A binder to this site on a bacterial ASCH domain-containing protein had to meet a chemically mixed surface, where acidic and basic side chains lay among aromatic rings and exposed backbone groups, spread over helices, strands and loops.

The target sequence was: MKTAHLVILKRPYLAAILAGSKTVEFRLTKDRRAPFGCVKSGHTLYLKQSSGPVLATATVARVHTEENLTPARIRELKSCYNNEIQGPDTYWAARENANYATLIWLKDIKKIPPRTIQKTDQRPWVVLTEKENFGLL

The starting antibody Fv was: VH: EVQLQQSGTVLARPGTSVKMSCKASGYLFDVQDMHWVKQRPGQGLEWIGSIDPKNGKTNYKQKFKGKAKLTAVTSASTAYMEVNSLTNEDSAVYYCTRDKGNGRLDYWGQGTLVTVSA VL: DIQMTQTTSSLSASLGDRVTIGCRASQDISNNLNWYQQKPDGAVRLLIYYASRLQSGVPSRFSGSGSGTHFSLTISNLEQEDIGTYFCHQGDDSPLTFGSGTKLEIK

This is the structural model for those sequences.
């Protein structure tokens, strides 16, 4: 069974994925944490609107990771990929001191009937297991 | 501006090998896969394989496993393909092309013509 | 392997015409279908990706449609520079595969 993930996205980013303009999901973190090192080609993503329901699934086509980032390298990533990531300048400016990058190419985007789940924590990315899957598996 | 500059025309004898190059500029070479495509005279396009330049991981169409070898040198932003044991069937134009993701081959090199003759 | 079928191997049309080139996949590839143009000198460029998304720098007279197994490329208001061979291509599953191509000539 391939690993699946719960992915929490602000409304504009999830809307861009559903519209097809955002084809790369991108996470920058200060610390080594999910999704860095946790995502592989073929994994399933459940796409949840922040403070809202799960609205879609996607399949991971490719993952690229970097560590030991510099602000200069982050600017290069923006220059090359922001057409696919669809991040506003404020998103990038707020994260110029990140240490870890994960770029995730999405395929097979499928809308699903909205599914409300019980989630009380603030994790923006959850690797799903048989014990913790919010009823999605 | 993205550019993929391929090495020049090769005239080769049967049974030998050829190594051709594809020098990339204008993008982050180590982030994106490089693909190679074969086109025999008067024929369509045939995918050979791909390479992840950062770690050297390759995928090949089955018929090209052992026939083609893809490599990359990230410090030189250059991908290479070596074709061994050349026969007349290897006479073709070979393209390198950048995969922007999910097989979106958005920039292509100009092609390298390989002609195999006795 | 996913077979990509272009039933029309060549097509002749007049300047200003609207032409449509079809492509069929042997299995569901969702929207992961690309269209390429190869000019007579051999230069290849991407026109359409994800079935209907226009590549940057490509004229808006090119459009794509379809999903699943049936796809088409439409060229409206045909221009002399549109001479070449058009290939569909699936990026959904390895090995990546191309259609056999449709050669477009201007009368």
């Amino acid at each position: 069974m391939k690993t699946a993930h719960l992915v929490i996205l602000k409304r504009p980013y999830l809307a861009a994925i559903l519209a097809g303009s955002k084809t790369v999901e991108f996470r920058l973190t200060k610390d080594r944490r999910a999704p860095f090192g946790c995502v592989k080609s073929g994994h399933t993503l459940y796409l949840k609107q922040s403070s809202g329901p799960v609205l879609a699934t996607a399949t991971v086509a490719r993952v690229h990771t970097e560590e030991n980032l510099t602000p200069a390298r982050i600017r290069e990533l923006k220059s090359c990929y922001n057409n696919e990531i669809q991040g506003p300048d404020t998103y990038w400016a707020a994260r110029e001191n990140a240490n870890y990058a994960t770029l995730i190419w999405l395929k097979d985007i499928k809308k699903i009937p909205p599914r409300t789940i019980q989630k009380t924590d603030q994790r923006p990315w959850v690797v799903l297991t048989e014990k913790e899957n919010f009823g999605l598996l | 501006e993205v550019q993929l500059q391929q090495s020049g025309t090769v005239l080769a004898r049967p049974g030998t090998s050829v190594k051709m190059s594809c020098k990339a500029s204008g993008y982050l070479f180590d982030v994106q896969d490089m693909h190679w495509v074969k086109q025999r005279p008067g024929q369509g396009l045939e995918w050979i394989g791909s390479i992840d330049p950062k770690n050297g991981k390759t995928n090949y169409k089955q018929k090209f496993k052992g026939k083609a070898k893809l490599t990359a040198v990230t410090s030189a932003s250059t991908a290479y393909m070596e074709v061994n044991s050349l026969t007349n069937e290897d006479s073709a134009v070979y393209y390198c092309t950048r995969d922007k993701g999910n097989g979106r081959l958005d920039y292509w090199g100009q092609g390298t013509l390989v002609t195999v003759s006795a | 392997d996913i077979q990509m079928t272009q039933t029309t191997s060549s097509l002749s049309a007049s300047l200003g015409d609207r032409v449509t080139i079809g492509c069929r996949a042997s299995q569901d590839i969702s929207n992961n279908l690309n269209w390429y143009q190869q000019k007579p000198d051999g230069a290849v460029r991407l026109l359409i990706y994800y079935a209907s998304r226009l590549q940057s720098g490509v004229p808006s007279r090119f459009s794509g449609s379809g999903s699943g197994t049936h796809f088409s490329l439409t060229i409206s208001n045909l221009e002399q520079e549109d001479i070449g061979t058009y290939f569909c291509h699936q990026g959904d599953d390895s090995p990546l595969t191309f259609g056999s191509g449709t050669k477009l000539e201007i009368k």

All structures and binding effects described here were computed rather than measured. Binder residues carry the prefix HC (heavy chain) or LC (light chain), and unprefixed residues belong to the target. Numbering is sequential along each chain and follows no antibody scheme. Each trial was built on, and compared with, the best design so far, termed the reference.

In trial 1, with the binder carrying HC Q32D, predicted affinity rose greatly, and the variant became the reference. Glutamine and aspartate at this CDR-H1 position both hydrogen-bonded to Tyr81 and rested against it, so the contacts did not explain the gain. The shorter, charged side chain may have made a better acceptor for the tyrosine hydroxyl.

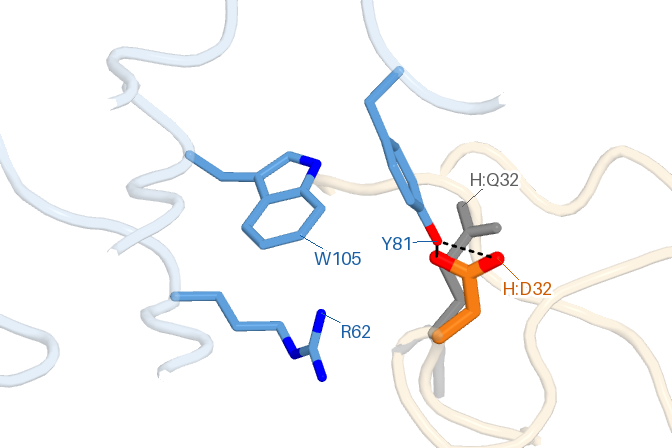
HC Q32D is shown with Arg62, Tyr81 and Trp105 (old side chain gray, new orange, target residues blue). Each close-up shows one of several predicted models, with close polar atoms joined by dashes; some don't hold up in repeat predictions, and the text doesn't count them.

In trial 2, our calculations indicated that LC D92Y was roughly neutral toward complex formation, and the reference stood. The CDR-L3 aspartate had sat near the like-charged Asp108. Tyrosine kept the backbone hydrogen bond to Lys107, added a hydrogen bond to Asp108 and lay against both residues, yet this apparently better pairing brought no clear benefit.

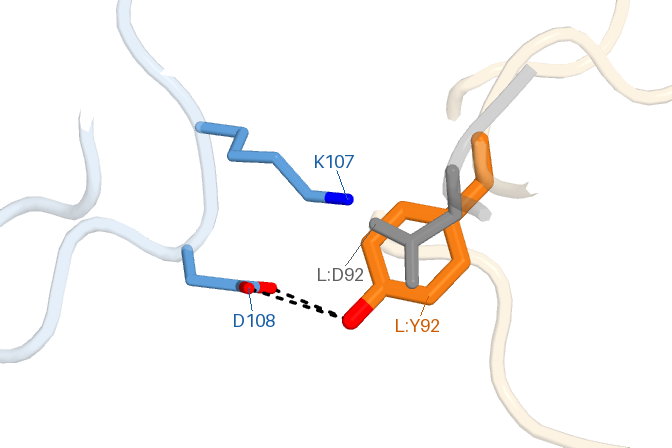
LC D92Y is shown beside Lys107 and Asp108.

In trial 3, the LC N32E form was predicted to grip the target less tightly and was dropped. The CDR-L1 asparagine had made no consistent contact. Glutamate reached Lys107 but also approached Asp108, and repulsion between the carboxylates probably outweighed the added packing.

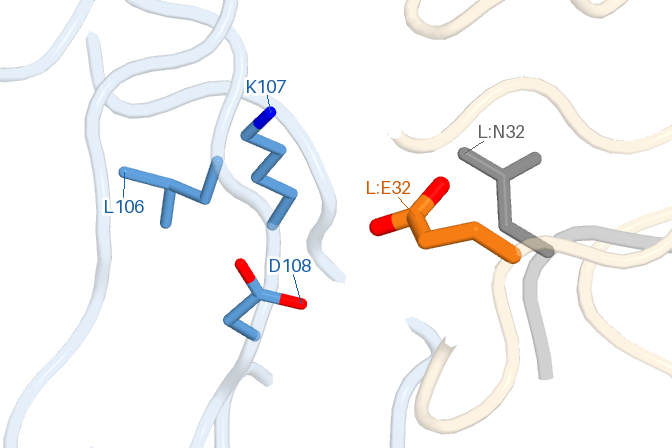
LC N32E is shown with Leu106, Lys107 and Asp108.

Trial 4 combined HC D30Y, HC V31L and HC N102Y; predicted binding was greatly diminished. In the reference, HC Asp30 formed a salt bridge with Arg73, HC Val31 nestled against His64 and Tyr81, and HC Asn102 in CDR-H3 hydrogen-bonded to the Leu106 backbone. The variant could not be placed reliably on the target. Lost charge pairing and added bulk were both plausible causes, but no single swap could be blamed.

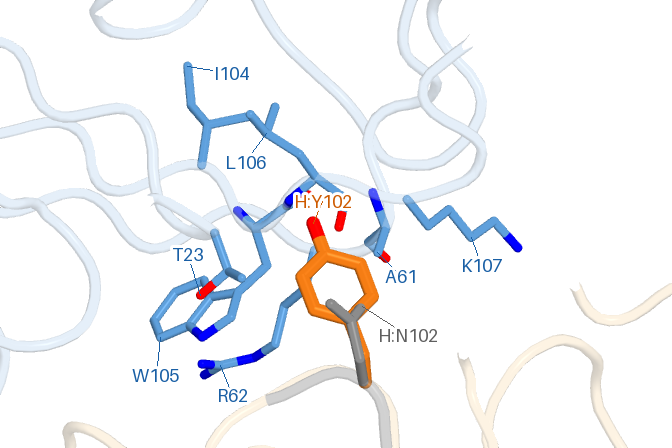
HC N102Y is overlaid on the earlier design's pose, near Thr23, Trp105 and Leu106.

What HC D32V, HC K100W and LC Y50T did together in trial 5 was sharply reduce predicted binding. Again, no dependable binding geometry emerged. The swaps removed the aspartate bonded to Tyr81, the CDR-L2 ring lying on Thr23, and the CDR-H3 lysine that paired with Glu84 and bonded to the Cys80 backbone. Any of these losses could have contributed.

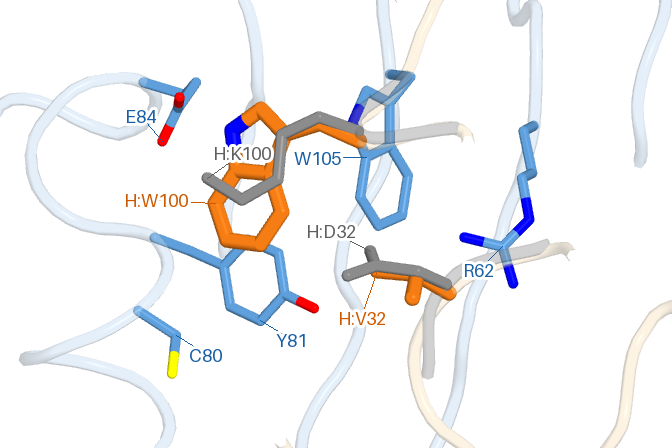
HC K100W and HC D32V are overlaid on the earlier design's pose, near Cys80, Tyr81, Glu84 and Trp105.

For trial 6, we noted that LC Y50F, LC R53T and LC D92Y jointly improved computed affinity, and all three entered the reference. Phenylalanine preserved the packing on Thr23, threonine gave up the arginine's hydrogen bond to the Gly20 backbone, and tyrosine again replaced a like-charge encounter with a hydrogen bond to Asp108. Because LC D92Y alone had been neutral, the CDR-L2 swaps probably contributed, either by themselves or in concert with it.

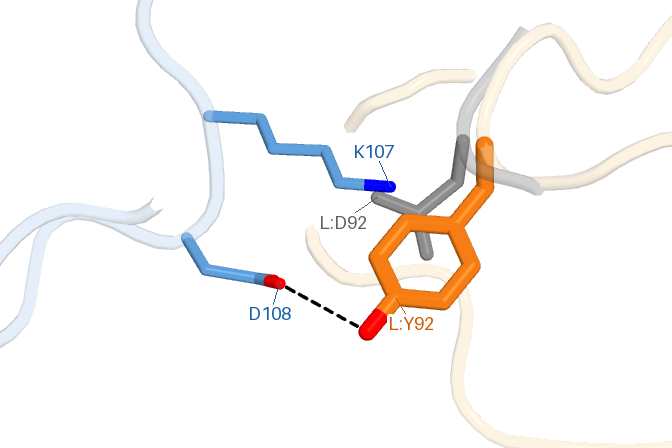
LC D92Y is shown with Lys107 and Asp108.

In trial 7, when the binder carried LC F50W, predicted affinity fell steeply. Tryptophan lay on Thr23 as phenylalanine had, and HC Leu28 even gained contact with Arg73, so the contacts offered no clear cause. The larger indole may have fitted poorly against this target loop.

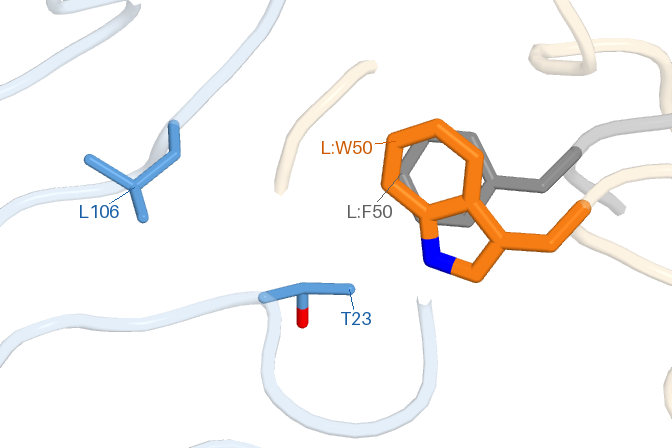
LC F50W is shown beside Thr23 and Leu106.

In trial 8, the calculations indicated that HC D33L favored complex formation, and the swap joined the reference. The CDR-H1 aspartate had both packed against Arg62 and formed a salt bridge with it, whereas leucine kept only the packing. Since HC Asp52 in CDR-H2 also paired with Arg62, a second carboxylate may not have repaid the cost of shedding its water, while leucine could suit the arginine's hydrocarbon stem.

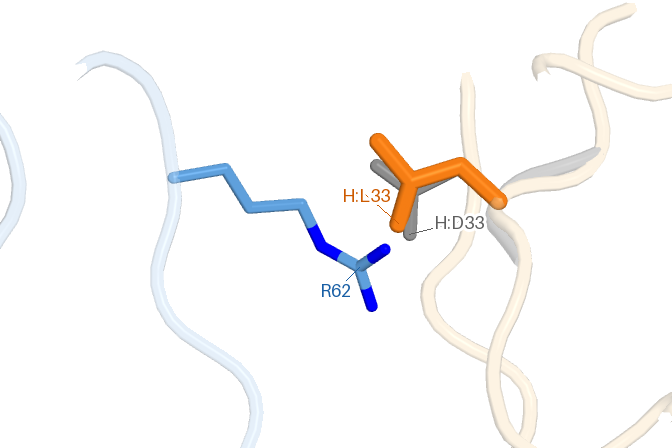
HC D33L is shown beside Arg62.

In trial 9, the HC V31G form was modelled as holding the target far less tightly. Glycine kept the backbone hydrogen bond to Arg62 and added one to Tyr81, but the valine's packing against His64 and Tyr81 vanished. Elsewhere, HC Lys54 traded its bond to the Thr65 backbone for contact with His64. An unfilled space and a more flexible CDR-H1 were the likely costs.

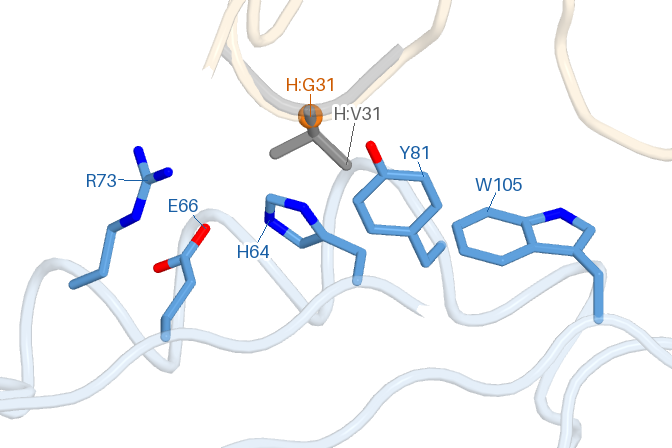
HC V31G is shown with His64, Tyr81 and neighboring target residues.

Trial 10 tested mutant HC K100F; computed binding was diminished. Phenylalanine lay against Tyr81 and Glu84, but the Glu84 salt bridge and the hydrogen bonds to Cys80 and Trp105 were lost, as was the packing of HC Asp32 on Tyr81. Nonpolar contact apparently could not replace the lysine's polar network.

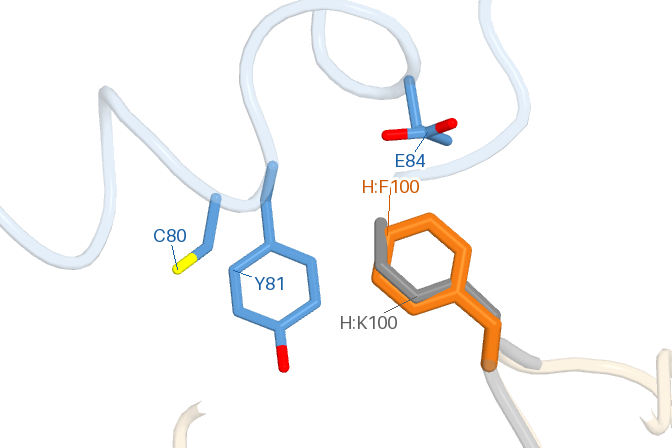
HC K100F is shown with Cys80, Tyr81 and Glu84.

In trial 11, the effect of HC V31E, HC D52E and LC Y92F was to reduce predicted binding severely. With no trustworthy model of the complex, the new contacts were unknown. The swaps put a charge where valine had met His64 and Tyr81, lengthened the acid paired with Arg62, and removed the hydroxyl near Asp108. Their separate effects could not be resolved.

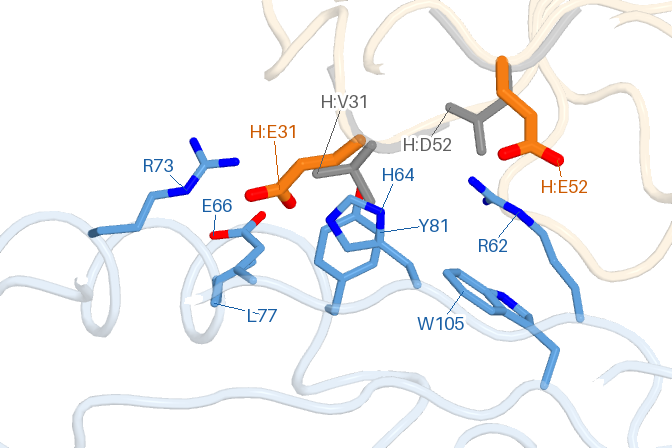
HC V31E and HC D52E are overlaid on the earlier design's pose, near Arg62, His64, Glu66 and Tyr81.

As for trial 12, LC F50L left predicted affinity about as it was, and the reference kept its phenylalanine. Leucine only grazed Gly20 and Thr23, where the ring had rested on Thr23. Taken with the tryptophan result, this suggested that avoiding excess bulk here mattered more than close packing.

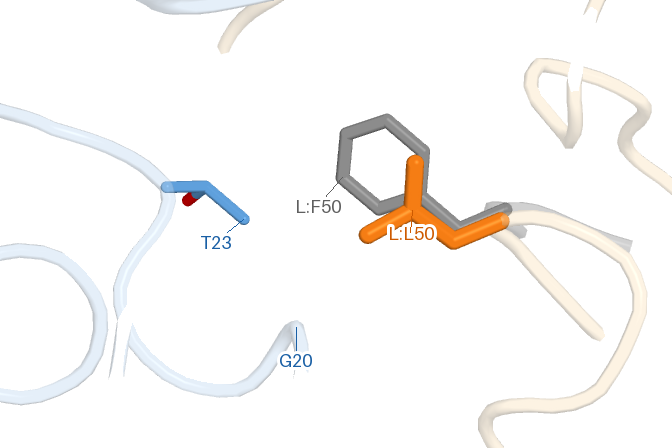
LC F50L is shown beside Gly20 and Thr23.

In trial 13, with HC D32F in the binder, expected affinity fell. The ring lay against Cys80 and Tyr81 but could not reproduce the aspartate's hydrogen bond to Tyr81. HC Val31 gained contacts with the same two residues, while HC Lys54 lost its bond to Thr65. The result was consistent with a preference for a compact hydrogen-bond acceptor at HC position 32.

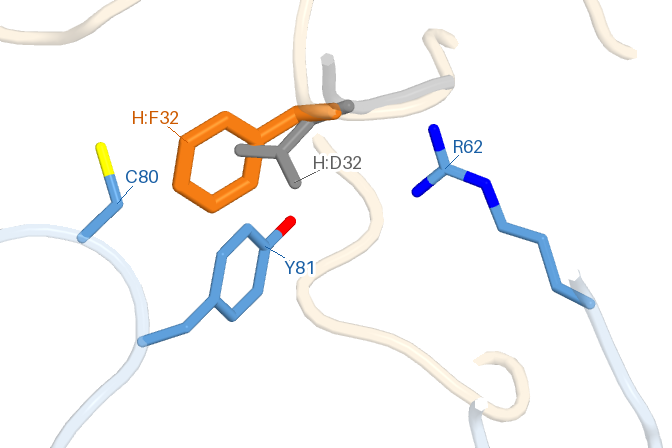
HC D32F is shown with Arg62, Cys80 and Tyr81.

In trial 14, our calculations indicated that HC L33N, LC F50W and LC Y92L strongly disfavored complex formation. Asparagine added a hydrogen bond to Arg62, tryptophan touched Gly20 as well as Thr23, and leucine stayed against Lys107 but lost the hydrogen bonds to it and to Asp108. LC F50W had been very unfavorable alone and may have sufficed, leaving the other two swaps hard to judge.

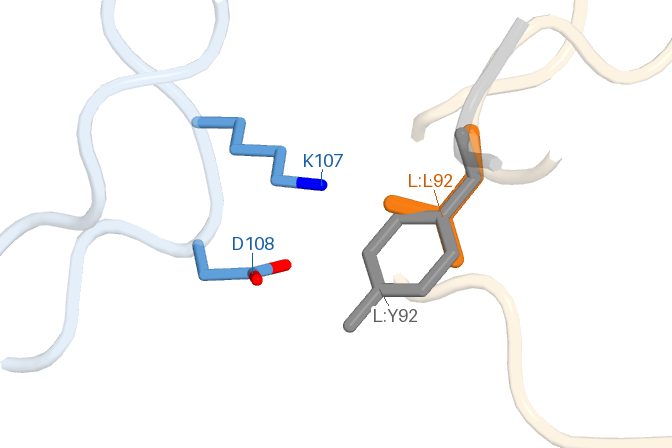
LC Y92L is shown beside Lys107 and Asp108.

In trial 15, the form bearing HC L28M, HC L33I and HC G101D was predicted to bind less tightly. In CDR-H1, methionine extended the leucine's footprint on Glu76 and Cys80 to Arg73, Leu77 and Tyr81, and isoleucine remained against Arg62. In CDR-H3, where glycine had only brushed Trp105, aspartate pressed against it and hydrogen-bonded to Thr23. These richer contacts did not explain the decline, although loop strain or partial burial of the new charge might have offset them.

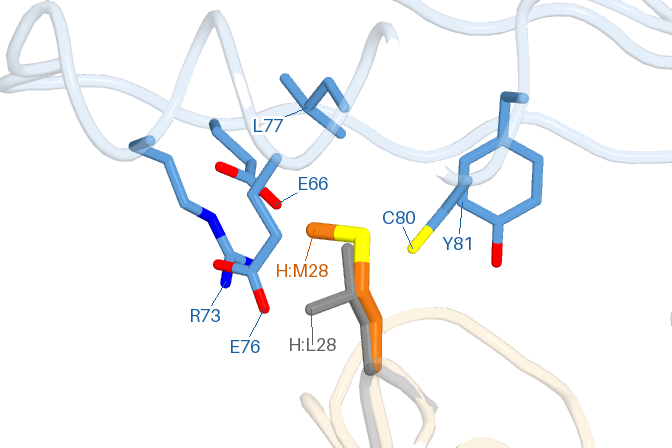
HC L28M is shown with Arg73, Glu76, Leu77, Cys80 and Tyr81.

Trial 16 combined HC N102Y, LC N32L and LC Y92W; modelled binding was diminished. HC Tyr102 kept the bond to the Leu106 backbone, added one to the Thr23 backbone and lay against both residues and Trp105. LC Leu32 made no lasting contact, LC Trp92 lacked the hydrogen bond to Asp108, and HC Lys54 lost its bond to Thr65. These losses may have outweighed the gains, but no swap was isolated.

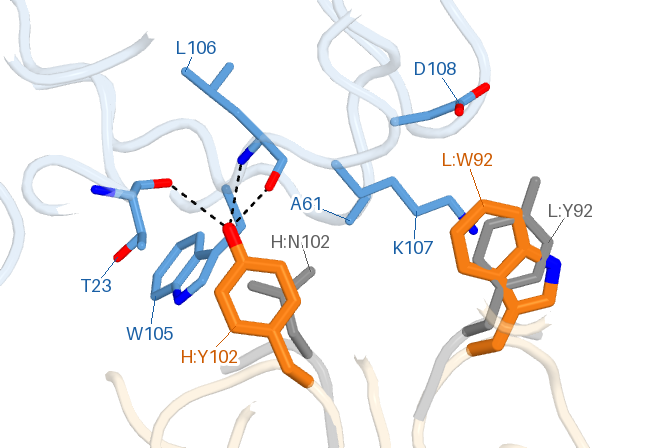
HC N102Y and LC Y92W are shown with Thr23, Trp105, Leu106, Lys107 and Asp108.

The best design overall was the reference established in trial 8, carrying HC Q32D, HC D33L, LC Y50F, LC R53T and LC D92Y. Its predicted binding was far better than that of the starting Fv, and its interface was modelled with confidence.

Its sequence was: VH: EVQLQQSGTVLARPGTSVKMSCKASGYLFDVDLMHWVKQRPGQGLEWIGSIDPKNGKTNYKQKFKGKAKLTAVTSASTAYMEVNSLTNEDSAVYYCTRDKGNGRLDYWGQGTLVTVSA VL: DIQMTQTTSSLSASLGDRVTIGCRASQDISNNLNWYQQKPDGAVRLLIYFASTLQSGVPSRFSGSGSGTHFSLTISNLEQEDIGTYFCHQGYDSPLTFGSGTKLEIK

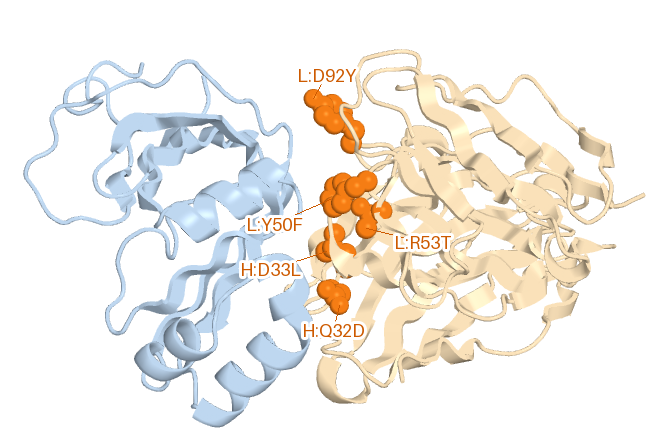
The final complex is shown with the target pale blue, the binder pale orange and the side chains that differ from the start as orange spheres.

Overall, the predictions favored an interface carried mainly by the heavy chain. Around Tyr81, they preferred a small branched side chain at HC Val31, a short acceptor at HC Asp32 and a long cation at HC Lys100 to reach Glu84. At Arg62, they favored nonpolar HC Leu33 alongside the salt bridge from HC Asp52. The salt bridges from HC Asp30 to Arg73 and HC Arg104 to Glu84 persisted, as did the bond from HC Asn102 to Leu106, though none was tested alone. On the light chain, LC Phe50, LC Thr53 and LC Tyr92 were favored as a set, with leucine tolerated at LC position 50. The predictions argued against glycine at HC position 31, phenylalanine at HC positions 32 and 100, tryptophan at LC position 50, and glutamate near Asp108 at LC position 32. Additional contacts alone were a poor guide to better predicted binding.